# A minibinder against a Priestia thermonuclease family protein

The target was a thermonuclease family protein from Priestia.

Target sequence: MRIHVVRVIDGDTIEGEFFKKILEVEVRFKVHFRFMGIDAPEKTGETKPLGLASMEYLKQRIEGKKVKVKVLGKDKYGRWLAYVFFEGVNINDELVEKGYAIYRTY

Starting binder sequence: MVRMNVGILNPGDDEDDEDSYIWPYEAEFPDKDLEKAIKKAIKEVKKAHPNAVKIRVEVEIDN

The predicted pose of the binder on its target:
């Protein structure tokens, strides 16, 4: 599915919006998407400089853009777990390859 | 939790003016059966406001 990236929350979490028609009414959804299978450094505490760098890179890359997401589920916090694609690139993998995140299983 | 707001635009109001929308319906519910809850809310607002010229729904999924 395609979404608009409203804002980057941190190096592995974004707020996106998308629209659906239900009973001929356009419904706007705002949802937090968590990048599936990776972890970025926390932007607070001991890892703050690294977390801010990851967040800033992701902002520069996709904030305000239209991206494709493949949703695989929800976590216990209600975030949608997704692979994120922009210009044909898997951004989950790009973040790891560039050193802004590490691969994790949940 | 899901937060939902349903707004209406009355006849003669400007649809390009965000302040013209009235939001008579607000609900908060668990993130299940979401489409059913949205359909119910739309039907209730149409019933309560039969002269509305536009209906707008905003849904925020947040925990």
């Amino acid at each position: 599915m395609r979404i608009h990236v409203v804002r980057v929350i941190d190096g592995d979490t974004i707020e996106g919006e998308f629209f659906k028609k239900i009973l001929e009414v356009e419904v706007r959804f705002k949802v937090h998407f968590r990048f599936m299978g990776i972890d970025a450094p926390e932007k607070t505490g001991e890892t703050k400089p690294l977390g801010l760098a990851s967040m800033e890179y992701l902002k520069q890359r996709i904030e305000g853009k239209k991206v494709k997401v493949k949703v695989l589920g929800k976590d216990k916090y209600g975030r949608w777990l997704a692979y994120v694609f922009f210009e044909g690139v898997n951004i989950n993998d790009e973040l790891v390859e560039k050193g802004y995140a590490i691969y994790r299983t949940y | 939790m899901v937060r939902m707001n349903v707004g209406i635009l009355n006849p003669g109001d400007d649809e390009d003016d965000e302040d013209s929308y009235i939001w008579p319906y607000e609900a908060e519910f668990p993130d299940k059966d979401l489409e059913k809850a949205i359909k119910k809310a739309i039907k209730e607002v149409k019933k309560a406001h039969p002269n509305a010229v536009k209906i707008r729904v905003e849904v925020e999924i947040d925990n």

All structures and outcomes here were predicted by computation, and none was tested experimentally.

## The binder's helix and third strand

In trial 1, the K46->R and E60->D substitutions enhanced predicted affinity for the target. On the binder's helix, K46 had only grazed target L23, whereas arginine hydrogen-bonded to its backbone. On the third strand, E60 had sat near the like charge of target E15, and the shorter aspartate instead formed a salt bridge with target R28. Either change could have helped, and both entered the baseline.

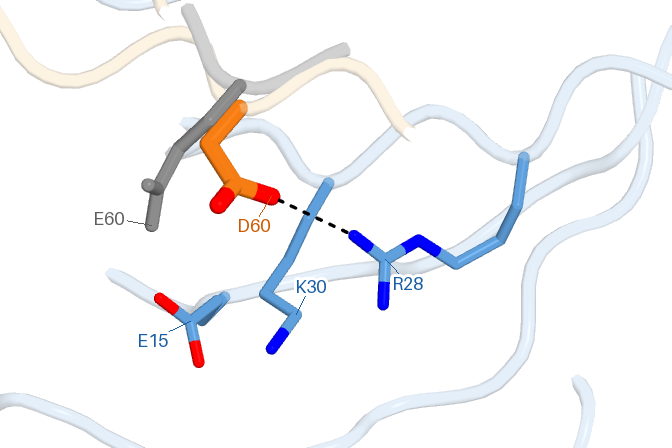
E60->D with target E15, R28 and K30, showing the old side chain in gray, the new one in orange and target residues in blue. The close-ups each come from a single predicted structure, whose polar contacts are dashed; some don't hold up in repeat predictions, and the text doesn't count them.

In trial 2, introducing E35->I, V57->A and E58->N raised the binder's predicted affinity. Helix position 35 exchanged a salt bridge with target K20 for marginal contact with target I22. In the strand, A57 kept valine's contacts with target V27 and R28 and added a backbone hydrogen bond to target E26, while N58 replaced a salt bridge to R28 with a hydrogen bond. Better strand pairing may have outweighed the lost charge pairs, though no substitution was isolated. All three were carried forward.

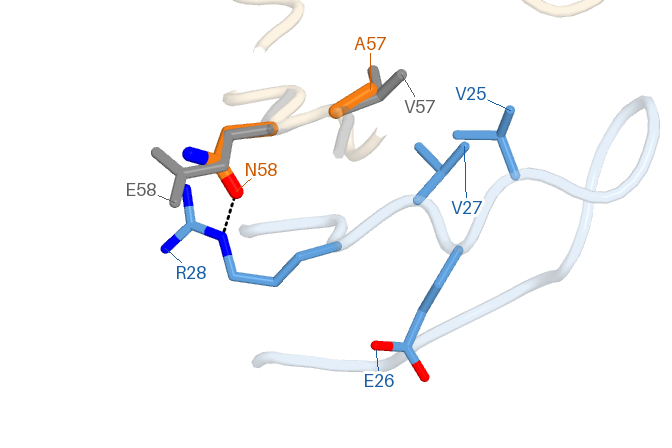
V57->A and E58->N beside target V25, E26, V27 and R28.

In trial 3, the R46->A mutation spared predicted affinity. Alanine lost the hydrogen bond to the backbone of target L23 and made no lasting contact of its own, suggesting that this bond from the helix contributed little. The baseline kept R46.

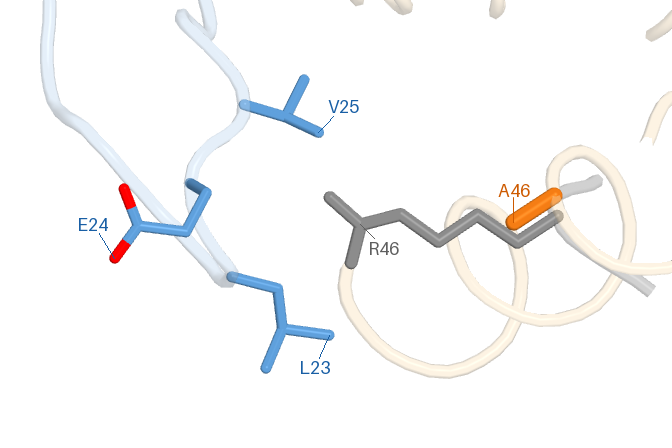
R46->A near target L23, E24 and V25.

In trial 4, the prediction was that, should I38->S be made, recognition of the target would deteriorate. From the helix, I38 had rested against target I22 and F29, but serine reached only I22. The binder's strand also lost the A57 bond to target E26 and the V59 contact with target V27. A small polar group probably filled this hydrophobic space poorly, even with binder L34 now meeting F29. I38 was retained.

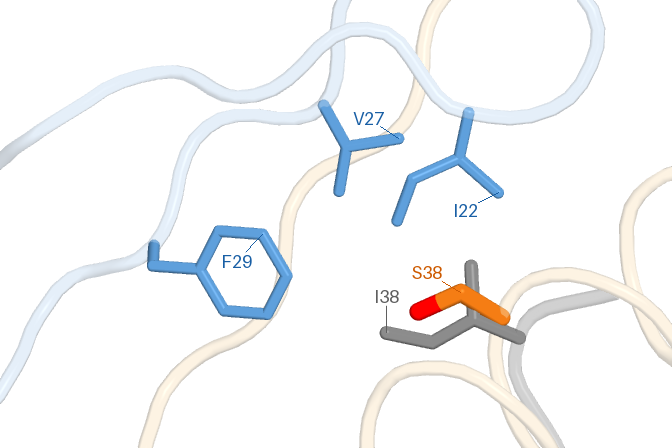
I38->S with target I22, V27 and F29.

## The C-terminal loop and neighboring positions

In trial 5, I35->G, R46->S and D62->H together appeared to have no effect on modelled binding. Both helix positions lost contact with the target, again suggesting that the R46 bond was dispensable. In the binder's terminal loop, D62 had brushed target H32 and Y77, and histidine brushed only Y77. The baseline was unchanged.

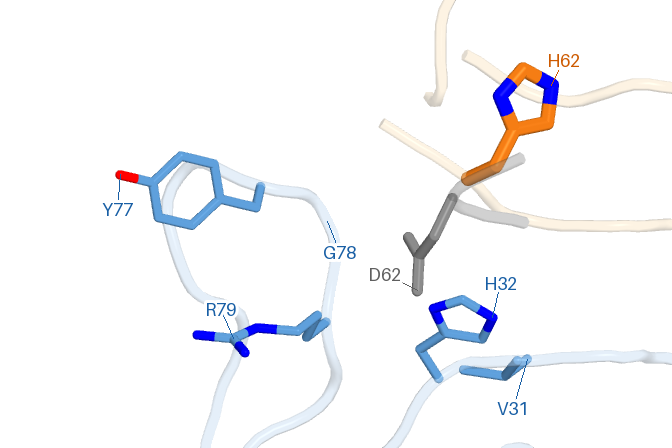
D62->H near target H32, Y77 and G78.

In trial 6, the binder with I55->Y, D60->N and D62->N matched the baseline in predicted affinity. Strand residue Y55 lay against target V25, as isoleucine had. N60 lost the salt bridge to target R28, and binder N58 also let go of that arginine. N62 only skimmed target Y77, while binder I61 gained contact with target W80. Gains and losses may have cancelled, and the set was not adopted.

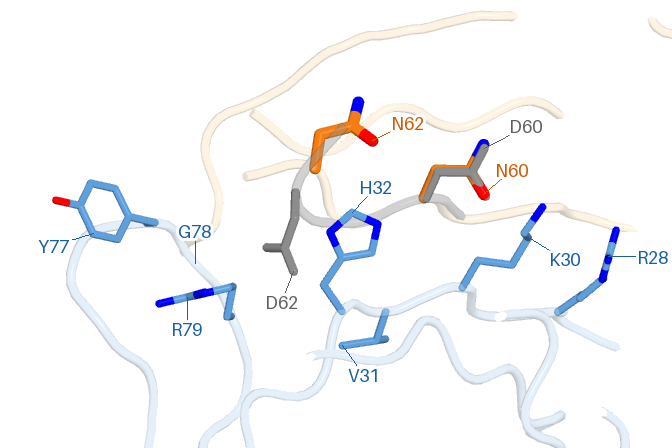
D62->N and D60->N with target R28, K30, H32 and Y77.

In trial 7, the D62->N substitution alone enhanced predicted affinity. Where aspartate had made only glancing contact, asparagine hydrogen-bonded to the backbones of target H32 and G78 and settled against H32. Binder I61 also gained contact with target W80. An amide can donate hydrogen bonds to backbone carbonyls, which a carboxylate cannot, and this plausibly explained the gain. These bonds had been absent in trial 6, so they seemed to depend on the surrounding sequence. N62 joined the baseline.

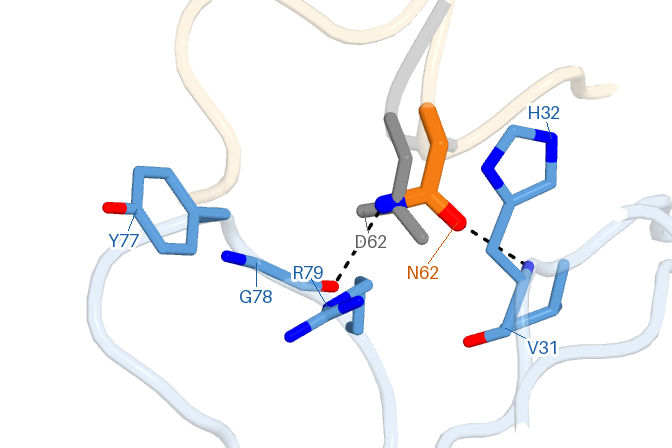
D62->N with target V31, H32, Y77, G78 and R79.

In trial 8, introducing I35->L, A57->E and N62->K sharply lowered predicted affinity. Lysine lost the bonds to target H32 and G78. E57 preserved the strand pairing but put a charge against hydrophobic target V27, while L35 made fuller contact with target I22. The lost loop bonds and the poorly placed charge were both plausible causes, but their effects could not be separated. None of the three was kept.

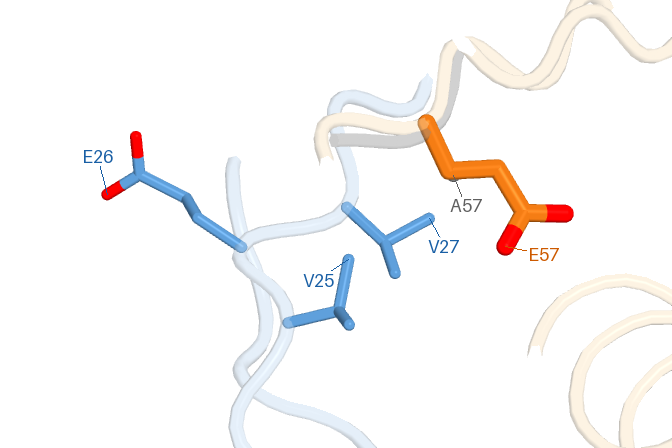
A57->E beside target V25, E26 and V27.

In trial 9, the I61->M mutation left predicted affinity about the same. This loop position kept its backbone hydrogen bond to target K30 and its contact with target V31, while the side chain traded target W80 for K30. A flexible hydrophobic residue seemed an adequate replacement for a branched one. The baseline kept I61.

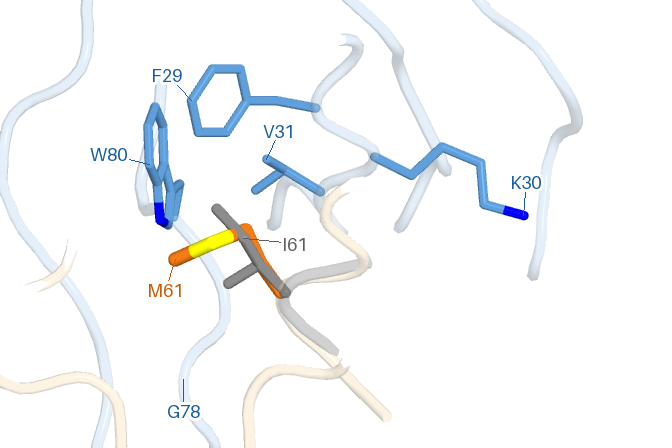
I61->M with target K30, V31 and W80.

In trial 10, with N58->D and I61->M made together, recognition of the target was expected to continue unaltered. Methionine behaved as before, and D58 turned a faint contact with target R28 into a salt bridge. The charge pair brought no evident benefit, perhaps because it scarcely repaid the cost of displacing water. Neither substitution was carried forward.

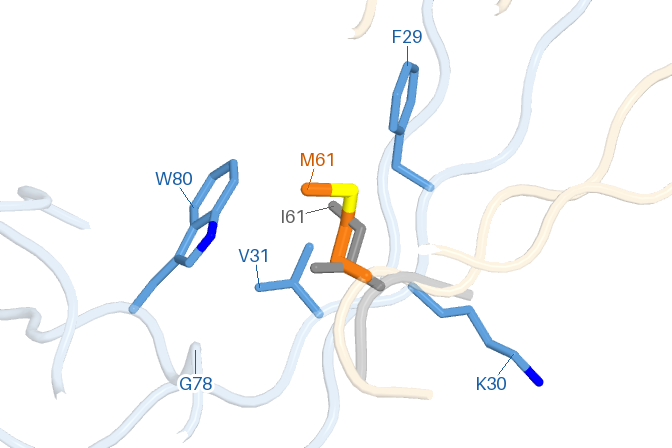
I61->M among target F29, K30, V31, G78 and W80.

## The helix face and the flanking loops

In trial 11, D31->G, K39->Q and I42->L appeared to impair modelled binding severely. Glycine removed a salt bridge from a binder loop to target K74. On the helix, Q39 kept target L23 but lost I22, and L42 kept target V25 but lost both I22 and L23. Binder I38 also left target F29, and binder K43 and R46 left L23. A disturbed helix fit, the missing salt bridge or both could have been responsible. The set was discarded.

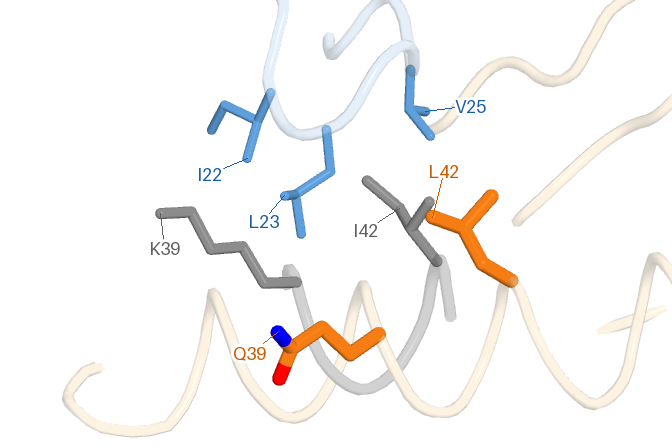
I42->L and K39->Q with target I22, L23 and V25.

In trial 12, the binder with S20->D, K39->L and D60->E was predicted to underperform the baseline. Loop position 20 had no stable target contact either way, and L39 preserved lysine's contacts with target I22 and L23. D60, which in this baseline only grazed target K30, gave way to a glutamate that formed a salt bridge with it. However, binder N62 lost its bonds to target H32 and G78, which may have cost more than the bridge returned. The baseline stood.

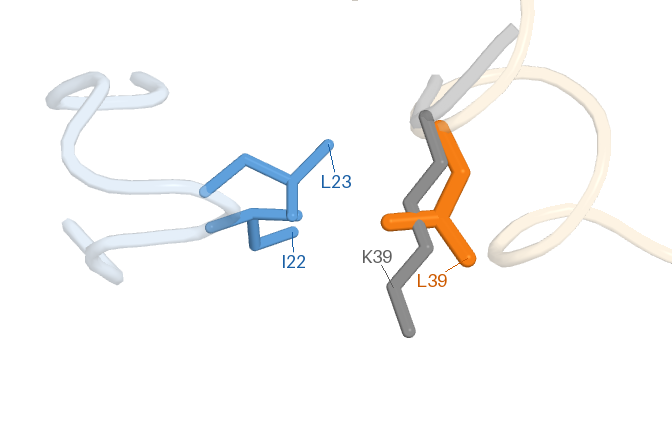
K39->L beside target I22 and L23.

In trial 13, the R46->L, D60->E and N62->D substitutions greatly reduced predicted affinity. L46 lost the bond to target L23, a loss tolerated earlier. E60 lay near the like charge of target E15, and D62 lost its hold on target H32 and G78, although binder N63 picked up H32. Repulsion and a loosened loop were the likelier causes, consistent with trials 1 and 7. Nothing was carried forward.

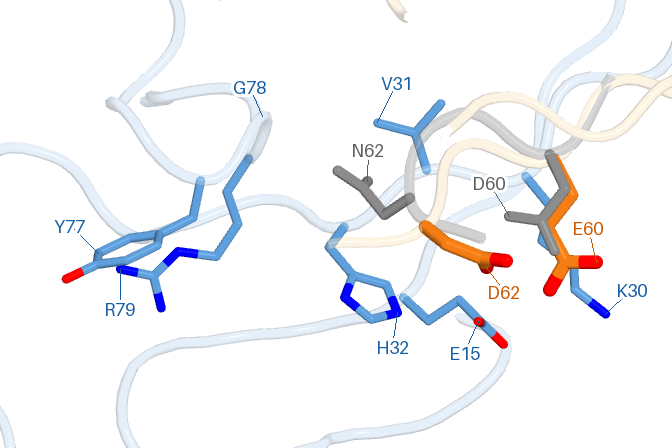
N62->D and D60->E with target E15, K30, H32 and G78.

## Side chains around the target's hydrophobic patch

In trial 14, introducing A57->V and I61->M kept predicted affinity level. Valine stayed against target V27 but lacked the backbone bond to target E26, and M61 again met target K30 and V31. Binder I38 took over contact with V27 from binder V59, suggesting that the patch could rearrange around a slightly larger nonpolar residue. The baseline did not change.

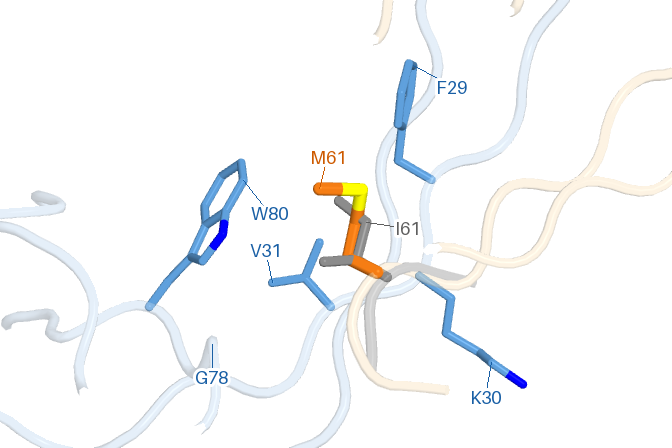
I61->M near target F29, K30, V31 and W80.

In trial 15, the D31->E, I55->L and A57->V mutations spared predicted affinity. E31 preserved the salt bridge to target K74 and added a hydrogen bond to target W80, which binder I61 no longer touched. L55 still covered target V25. This time V57 retained the backbone bond to target E26, so that bond did not require alanine. These conservative changes were not adopted.

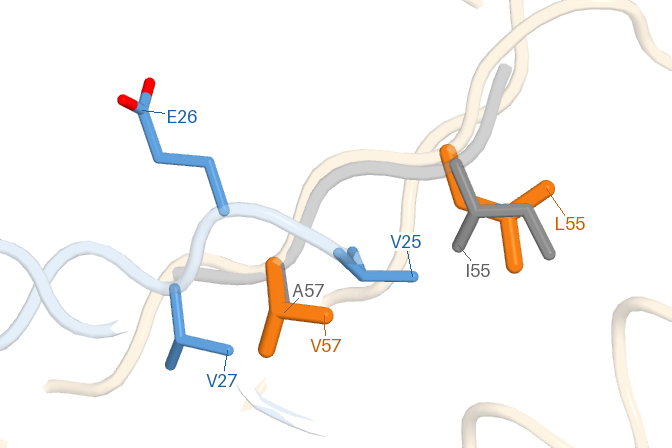
A57->V and I55->L beside target V25, E26 and V27.

In trial 16, with I55->L, A57->V and N58->D in place, recognition of the target was predicted to remain much the same. L55 and V57 maintained the contacts with target V25 and V27 and the strand pairing. D58 formed a salt bridge with target R28, as in trial 10, again without evident advantage. The baseline was retained.

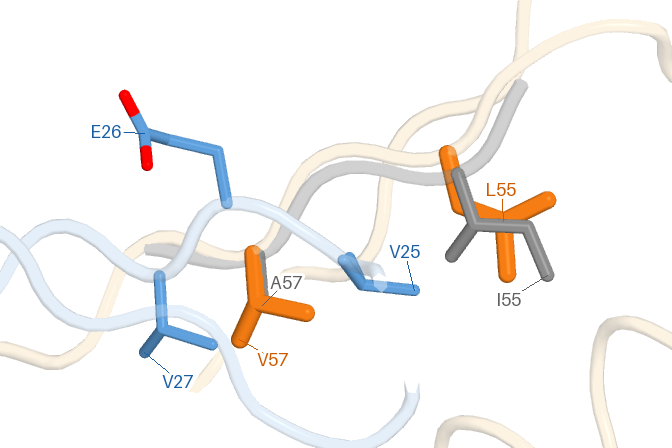
A57->V and I55->L with target strand residues V25 to V27.

In trial 17, V2->P and K43->R appeared to have no effect on computed binding. Position 2, in the binder's first strand, made no persistent target contact before or after. On the helix, R43 leaned on target L23 as lysine had, probably because both offer a long aliphatic stem. Neither was kept.

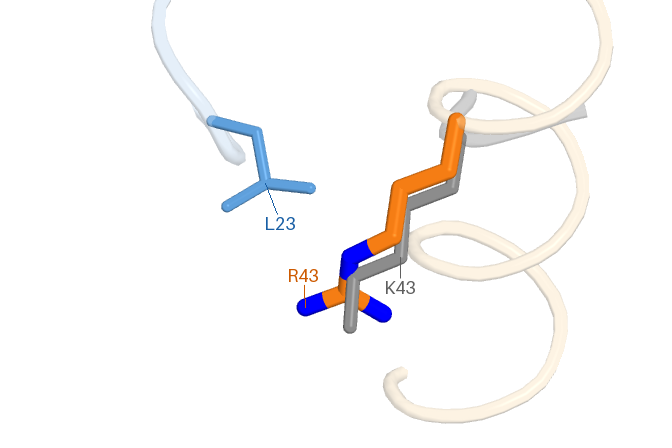
K43->R beside target L23.

In trial 18, the binder with V59->H fell far below the baseline in predicted affinity. Histidine kept the strand's backbone bonds to target R28 and K30 and its contact with target F29, but lost V27. Binder I38 also lost target F29, K39 lost target I22, and D31 lost its salt bridge to target K74. A bulkier, polar ring in this hydrophobic patch probably shifted the whole interface. V59 stayed.

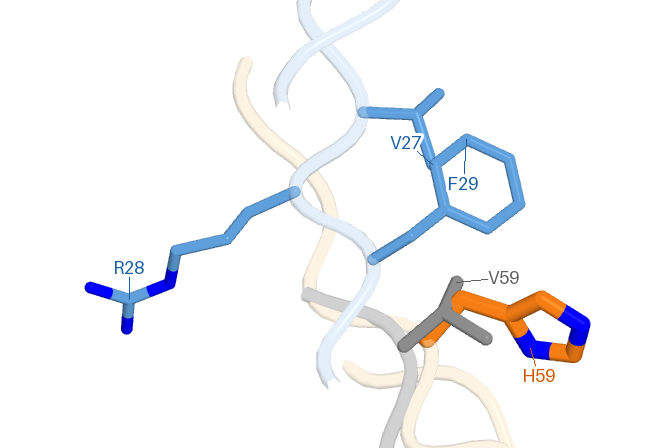
V59->H with target V27, R28 and F29.

## The whole interface

The best design was the baseline set in trial 7, carrying E35->I, K46->R, V57->A, E58->N, E60->D and D62->N. It was predicted to bind far better than the starting design, with a confidently modelled interface.

Final binder sequence: MVRMNVGILNPGDDEDDEDSYIWPYEAEFPDKDLIKAIKKAIKEVRKAHPNAVKIRANVDINN

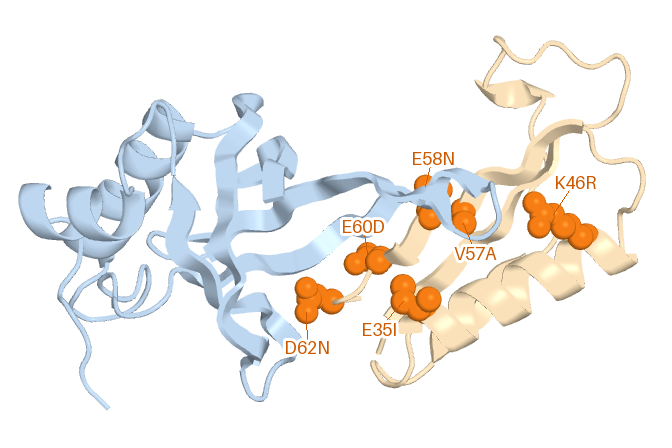
The final complex, with the target in pale blue, the binder in pale orange and side chains that differ from the start as orange spheres.

The predictions favored a binder that paired its backbone at positions 57, 59 and 61 with target E26, R28 and K30 and covered the adjacent hydrophobic side chains. That meant alanine or valine at 57, a compact nonpolar valine at 59, and isoleucine or methionine at 61, while 55 accepted isoleucine, leucine or tyrosine. On the helix, they favored hydrophobic I38 against target I22 and F29. Binder I42, K39 and an acid at 31 facing target K74 also seemed worth keeping, although they were only changed alongside other positions. The clearest single gain came from a neutral amide at 62, able to bond to the backbones of target H32 and G78.

The predictions disfavored serine at 38, histidine at 59 and aspartate at 62. They also went against combinations containing glutamate at 57 or 60, or lysine at 62. Binder positions 35, 46 and 58 were permissive, and extra salt bridges to target R28 or K30 brought no dependable gain. Overall, the models preferred a close nonpolar fit and well-placed hydrogen bonds to the target's backbone over added charge pairs.